# Side-chain replacements in a minibinder against a DUF4265 protein

The target was a DUF4265 domain-containing protein from Myxococcaceae.

Target sequence: MADSTGMVKVGFWDEDTQSVETLWATPLGQDRYRLENSPFFAYRVSFQDVVEAQPDPGGRLEFQRVVEKSGHRTVRVILDDVESPDAKPFMDGLRQRGCGYEGFQPKLLSIDLPPEVRLEDIKRYLIEQDVQWEHADPTYADLHPDEK

Starting binder sequence: QWYREPLRRYELIIVLDDGEEVEVDAPSEPSEISEEERAAIELLVERAERLAEEDEDKADQALFLVTVLEGALEAGSSKVLRVRPLR

Co-folded model of the target and the binder:
Amino acid sequence: MADSTGMVKVGFWDEDTQSVETLWATPLGQDRYRLENSPFFAYRVSFQDVVEAQPDPGGRLEFQRVVEKSGHRTVRVILDDVESPDAKPFMDGLRQRGCGYEGFQPKLLSIDLPPEVRLEDIKRYLIEQDVQWEHADPTYADLHPDEK
Amino acid sequence: QWYREPLRRYELIIVLDDGEEVEVDAPSEPSEISEEERAAIELLVERAERLAEEDEDKADQALFLVTVLEGALEAGSSKVLRVRPLR
């Protein structure tokens, strides 16, 4: 599949599940790539982060490390159906609060918090909406290093 | 200032026990999950369920993944979409 915008795919390996999530990224040179998706499953990386990636033996770019955090954060929610008319007020509320999102249908939204959006405001909204949700970047463990 | 746009093709690659890879594609239009994709997703669910049982620190993340993937299996189709502010 040709990439007419100059984007490439970067794979994010998960050893625990033996799976790879691919994200689109803009090459920056010197093995660096700027992410152009909010991940559905990868943790600790967000939209616009700059990462280092290297080809694996099959030629697929494989994520190595985060080079520079963008200031965007990621949280994820589970809904009954993201395309349902019942989901519209919830998603409208996200946009009103400055967030973008990407859906892995039917149930998942990966929510992008731009740097100017406060994480606590989005957490409050999600709690008020009584949806199942998780921290993805930063993770819950990142935010609570002393709870274990 | 806001718009919906389909994502470019999203791929989740599941590595089977024999090392073979199955790509679960999520195009911008709803697409029926093939028998091969369904079997791979079911394997991924099984792995996530095992992770939840075996690793207390990752259990919540693993169960979150189970819920998402079971939703796709129940629907029999998957699709991605993207809504971002205009730049």

All structures and outcomes were computed predictions, and none was confirmed by experiment.

## Step 1

The binder received R4H, Y10L, L44S and G71F, and predicted binding declined sharply. In a binder loop, L10 kept contact with target F40 and F104 but lacked the hydroxyl that had bonded to target E21. Binder S44 largely lost target T17, while F71 gained target P106 and K107. No single cause was isolated.

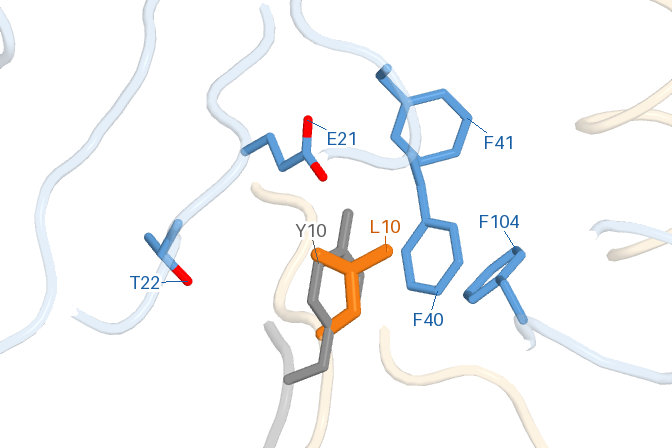
Y10L, with the old side chain gray, the new one orange, and target E21, F40, F41 and F104 blue. Each close-up shows one of several predicted models, with close polar atoms joined by dashes; the text counts only contacts that most of the models share.

## Step 2

R47Q with A72L was predicted to weaken binding. In binder helix 1, R47 had hydrogen-bonded to the target T17 backbone and lain against Q18, whereas the shorter glutamine scarcely reached either. That loss may have outweighed the new contact between binder L72 and target F104.

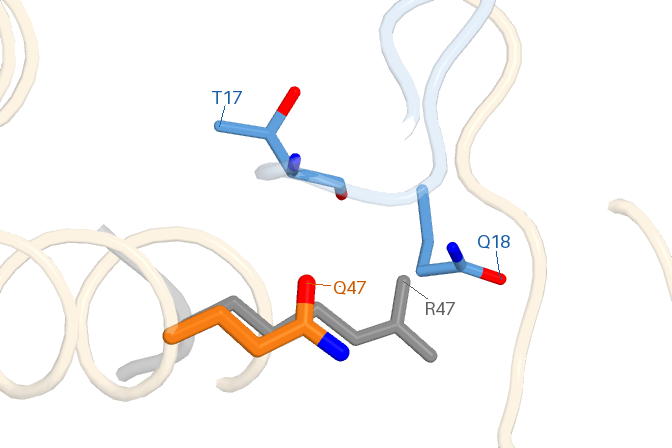
R47Q beside target T17 and Q18.

## Step 3

With K79A and L81F, predicted binding went up, and this became the parent sequence. Both positions, in binder strand 4, kept their backbone hydrogen bonds to the target. The F81 ring added contacts with target V82, Y101, Q105 and L109, probably burying more nonpolar surface, although K79A may also have contributed.

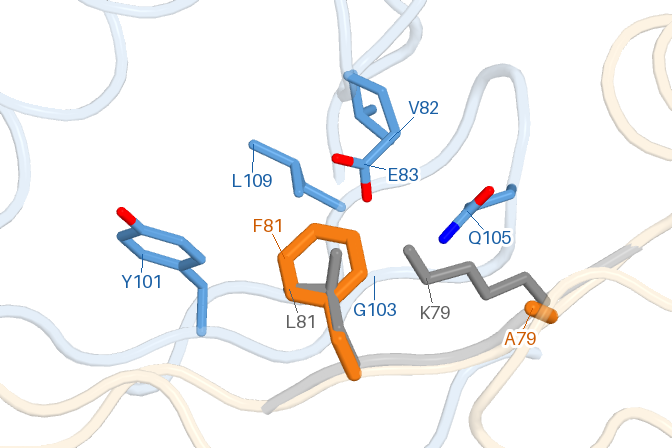
L81F and K79A with target V82, Y101, G103, Q105 and L109.

## Step 4

The computed outcome of W2F, E21D, F64V and V83W was a loss of binding. In binder helix 2, F64 had filled a site spanning target R76 to I78, L108 and Q132 to E134, of which valine reached only I78. Binder F2 lost the target patch around R95, and D21 lost the salt bridge to target R60. Each shortening plausibly contributed.

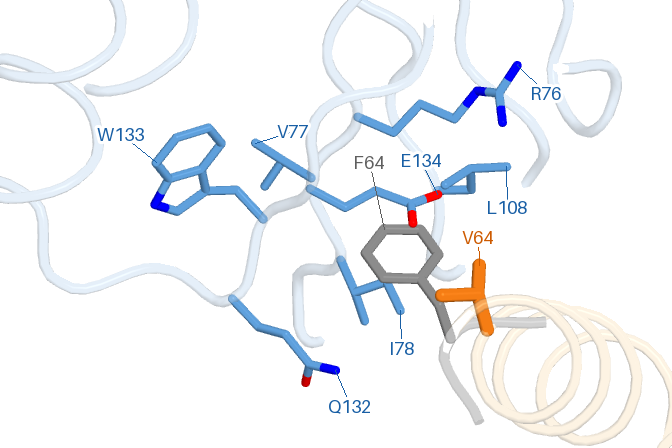
F64V among target R76, I78, L108, W133 and E134.

## Step 5

F64L and F81I were introduced, and modelled binding declined. Binder L64 retained only target I78 and E134, and binder I81 only target G103. Hydrophobic character alone apparently could not substitute for the broad rings at one or both sites.

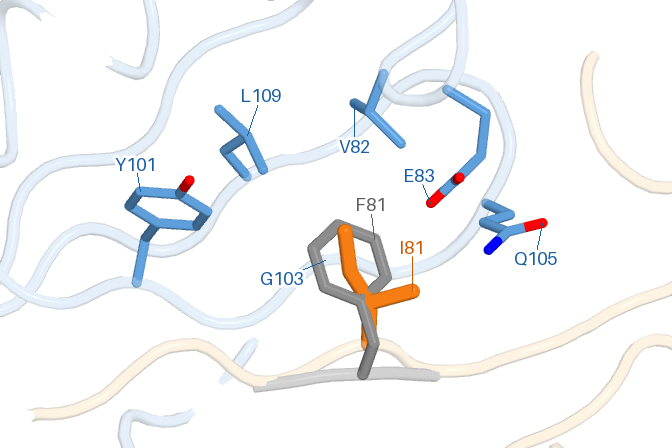
F81I near target V82, Y101, G103 and L109.

## Step 6

A72M with S78V was predicted to strengthen binding, and both replacements were carried forward. Binder M72, in helix 2, and V78, in the following loop, both settled against target F104. Enclosing this ring seemed to repay the lost hydrogen bond from binder S78 to the target Q105 backbone.

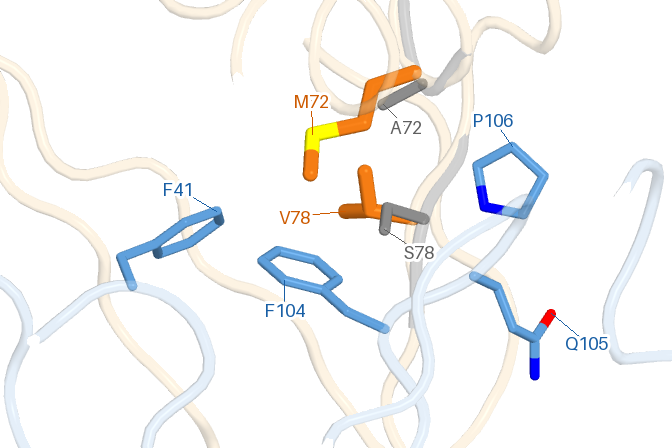
A72M and S78V with target F41, F104, Q105 and P106.

## Step 7

With E11P and E56P, predicted binding stayed about level, and the parent sequence was retained. Binder loop position 11 gave up a salt bridge to target K9 and backbone bonds to T22, while the proline met target F40 and F104. Binder R9 gained a salt bridge to target E21, so gains and losses may have cancelled. Binder position 56 made no lasting target contact.

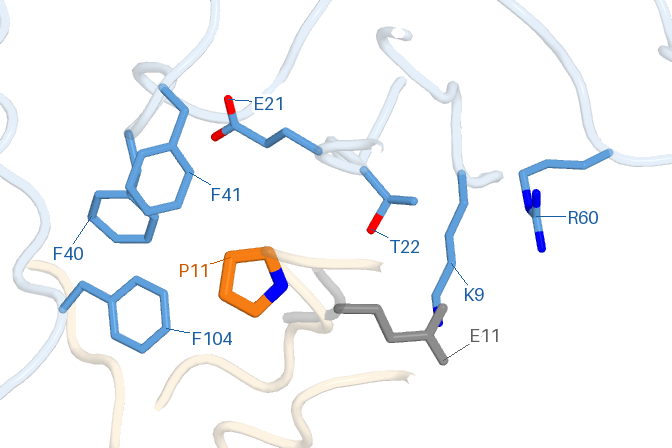
E11P with target K9, E21, T22, F40 and F104.

## Step 8

The outcome of W2F, R8T, F81L and R84L was a predicted loss of binding. Binder F2 again lost the target R95 patch, T8 left target M7 and W24, and L81 covered less of the target than the ring had. Binder L84 could not keep the salt bridges to target E102 and D112. Any of these could have mattered.

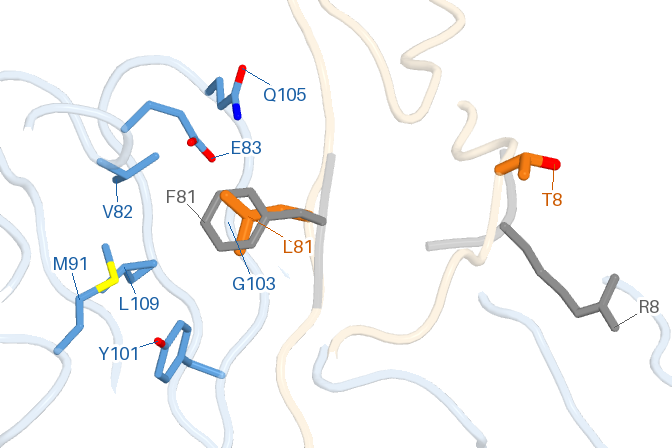
F81L and R8T, with target V82, Y101, G103 and Q105.

## Step 9

M72I and L86E were introduced, with essentially no change in computed binding, and neither was kept. Binder I72 touched target F104 as methionine had, suggesting that either nonpolar side chain could serve. Binder loop position 86 formed no stable target contact.

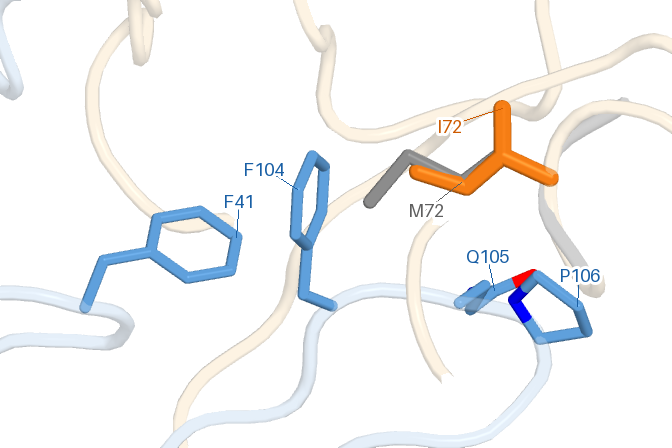
M72I beside target F41, F104, Q105 and P106.

## Step 10

V68F with F81H was predicted to weaken binding. In binder helix 2, F68 exchanged target I78 for F104. Binder H81 retained only target G103, suggesting that a smaller, more polar ring suited this largely nonpolar site poorly, though its effect was not isolated.

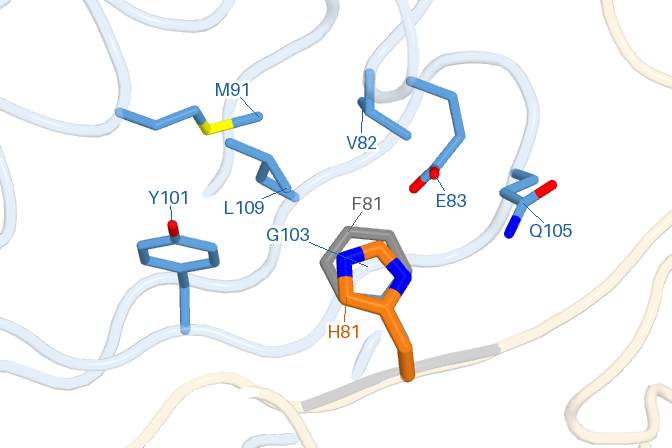
F81H near target V82, Y101, G103 and Q105.

## Step 11

With A79L and R82A, modelled binding went down. Binder L79 reached nothing beyond target Q105, which alanine already touched. Removing binder R82 cost a salt bridge to target E102 and a hydrogen bond to the target E36 backbone, the likelier explanation.

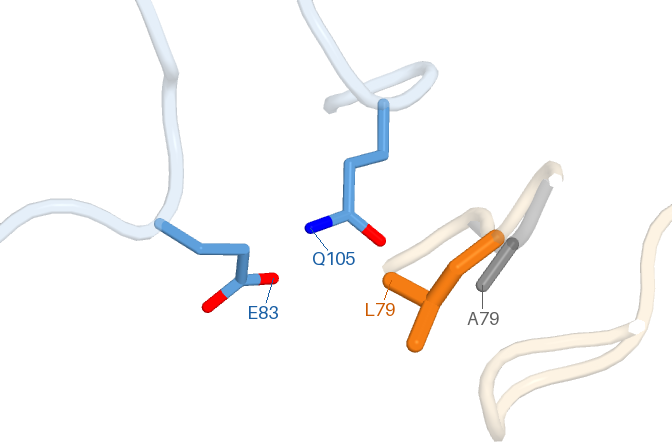
A79L with target E83 and Q105.

## Step 12

The predicted outcome of Y10D, L43A, K58F and G71A was weaker binding. Binder D10 lost the tyrosine's contacts with target E21, F40, F41 and F104, and binder F58 could not pair with the charge of target D16. New contacts from binder A71 to target P106 and K107 apparently did not compensate.

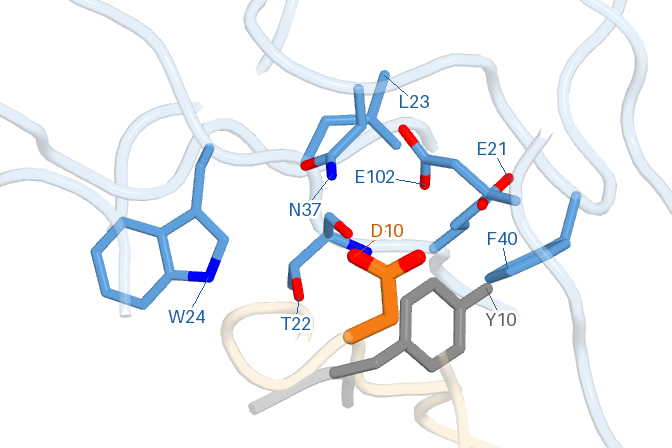
Y10D near target E21, T22, W24 and F40.

## Step 13

E11P, E37Q, S77K and V80A were introduced, and predicted binding improved, so all entered the parent sequence. Binder P11 again met target F40 and F104. In the rearranged loop, binder R9 bonded to target E21 and N37, and binder Y10 took over backbone pairing with target T22.

Binder A80 withdrew from target F40 and F104, perhaps making room for the proline, which had brought no net gain alongside V80 in step 7. Binder Q37 and K77 made little or no target contact, but no replacement could be credited alone.

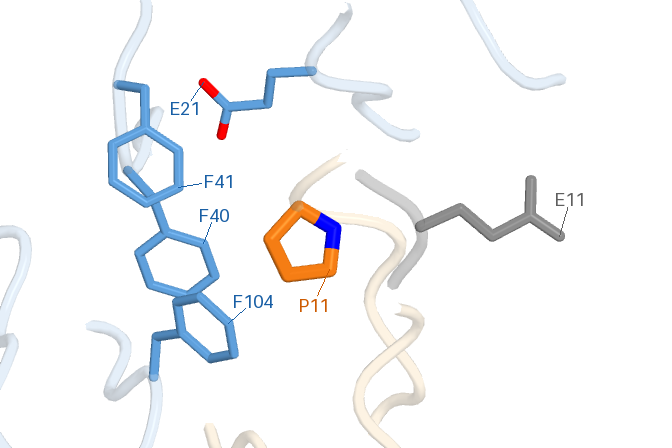
E11P, with the old binder laid onto the new pose, beside target E21, F40, F41 and F104.

## Step 14

R8P, Y10D, L12Y and R84Y were predicted to weaken binding. Binder D10 gained a salt bridge to target K9 but lost the ring's contact with target W24. Binder Y84 added hydrogen bonds to target S38 and E102, and binder Y12 reached target S19. Given these gains, the contacts did not clearly explain the decline.

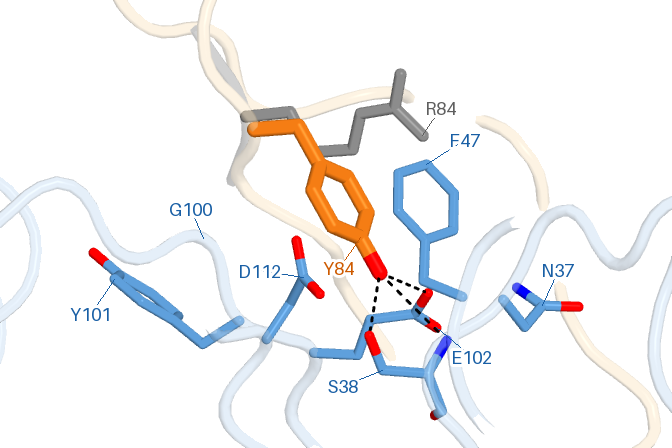
R84Y among target S38, F47, G100, E102 and D112.

## Step 15

With L44Y, F64W, V68K and F81L, predicted binding fell steeply and the pose shifted. Binder K68 paired with target E134 but brought its charge into a largely nonpolar site, close to the positive target R76. Binder W64 lost target R76, V77 and L108, and binder L81 lost the backbone bond to target G103. Charge and bulk in helix 2 may have unseated the binder.

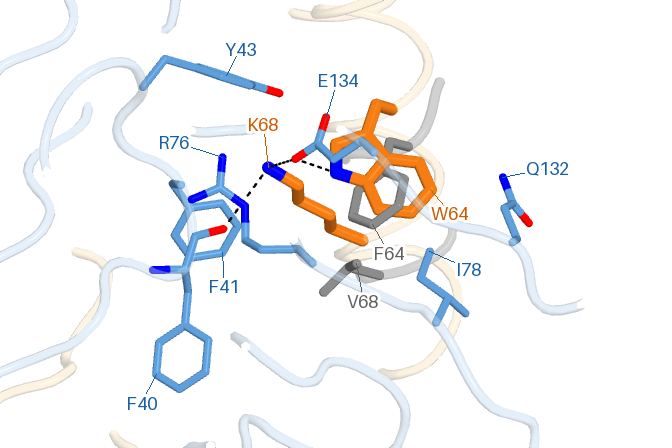
F64W and V68K with target F41, R76, I78 and E134.

## Step 16

The computed outcome of P11M and V68M was a large loss of binding. Binder M11 returned to backbone pairing with target T22 and left F40 and F104, while binder Y10 lost target W24. Binder M68 exchanged target I78 for F104. Reversal of the loop arrangement, extra bulk at position 68, or both may have been responsible.

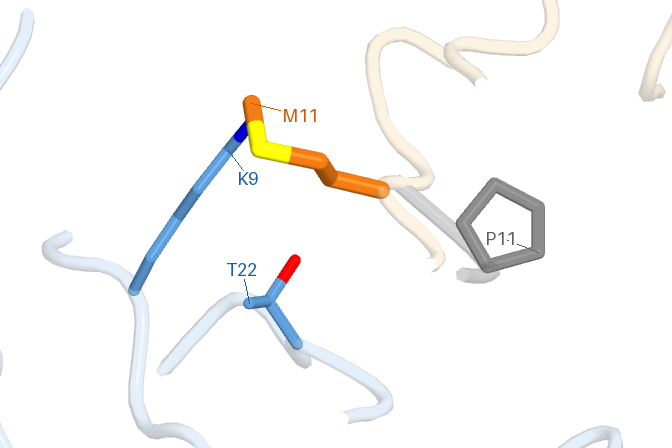
P11M, with the old binder laid onto the new pose, beside target K9 and T22.

## Final design

The best design came from step 13 and was predicted to bind far better than the start. It carried E11P, E37Q, A72M, S77K, S78V, K79A, V80A and L81F, and its modelled interface was confident.

Final binder sequence: QWYREPLRRYPLIIVLDDGEEVEVDAPSEPSEISEEQRAAIELLVERAERLAEEDEDKADQALFLVTVLEGMLEAGKVAAFRVRPLR

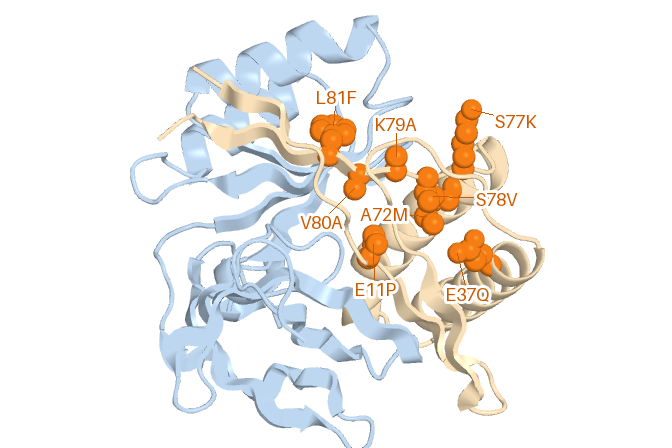
The final complex, with the target pale blue, the binder pale orange and side chains differing from the start as orange spheres.

## What the predictions favored

The predictions favored a binder pairing its backbone with two target strands, through I13 and V15 to target V20 and Q18, and through A79, F81 and V83 to target Q105, G103 and Y101. Because replacements came in groups, the side-chain preferences remained inferences.

Phenylalanine was favored at binder position 64, against target I78 and W133, and at 81, against target V82 and Y101. Binder W2 covered the target R95 patch, and compact V68 met target F41, I78 and L108. Target F104 appeared to suit nonpolar binder neighbors: P11 with a small residue at 80, methionine or isoleucine at 72, and V78. Binder Y10 lay against target W24, while binder R9, R47, K58 and R82 supplied polar links to target E21, T17, D16 and E102, respectively.

The predictions disfavored binders that replaced the rings at positions 2, 10, 64 or 81, added bulk or charge at 68, or removed R47, K58 or R82.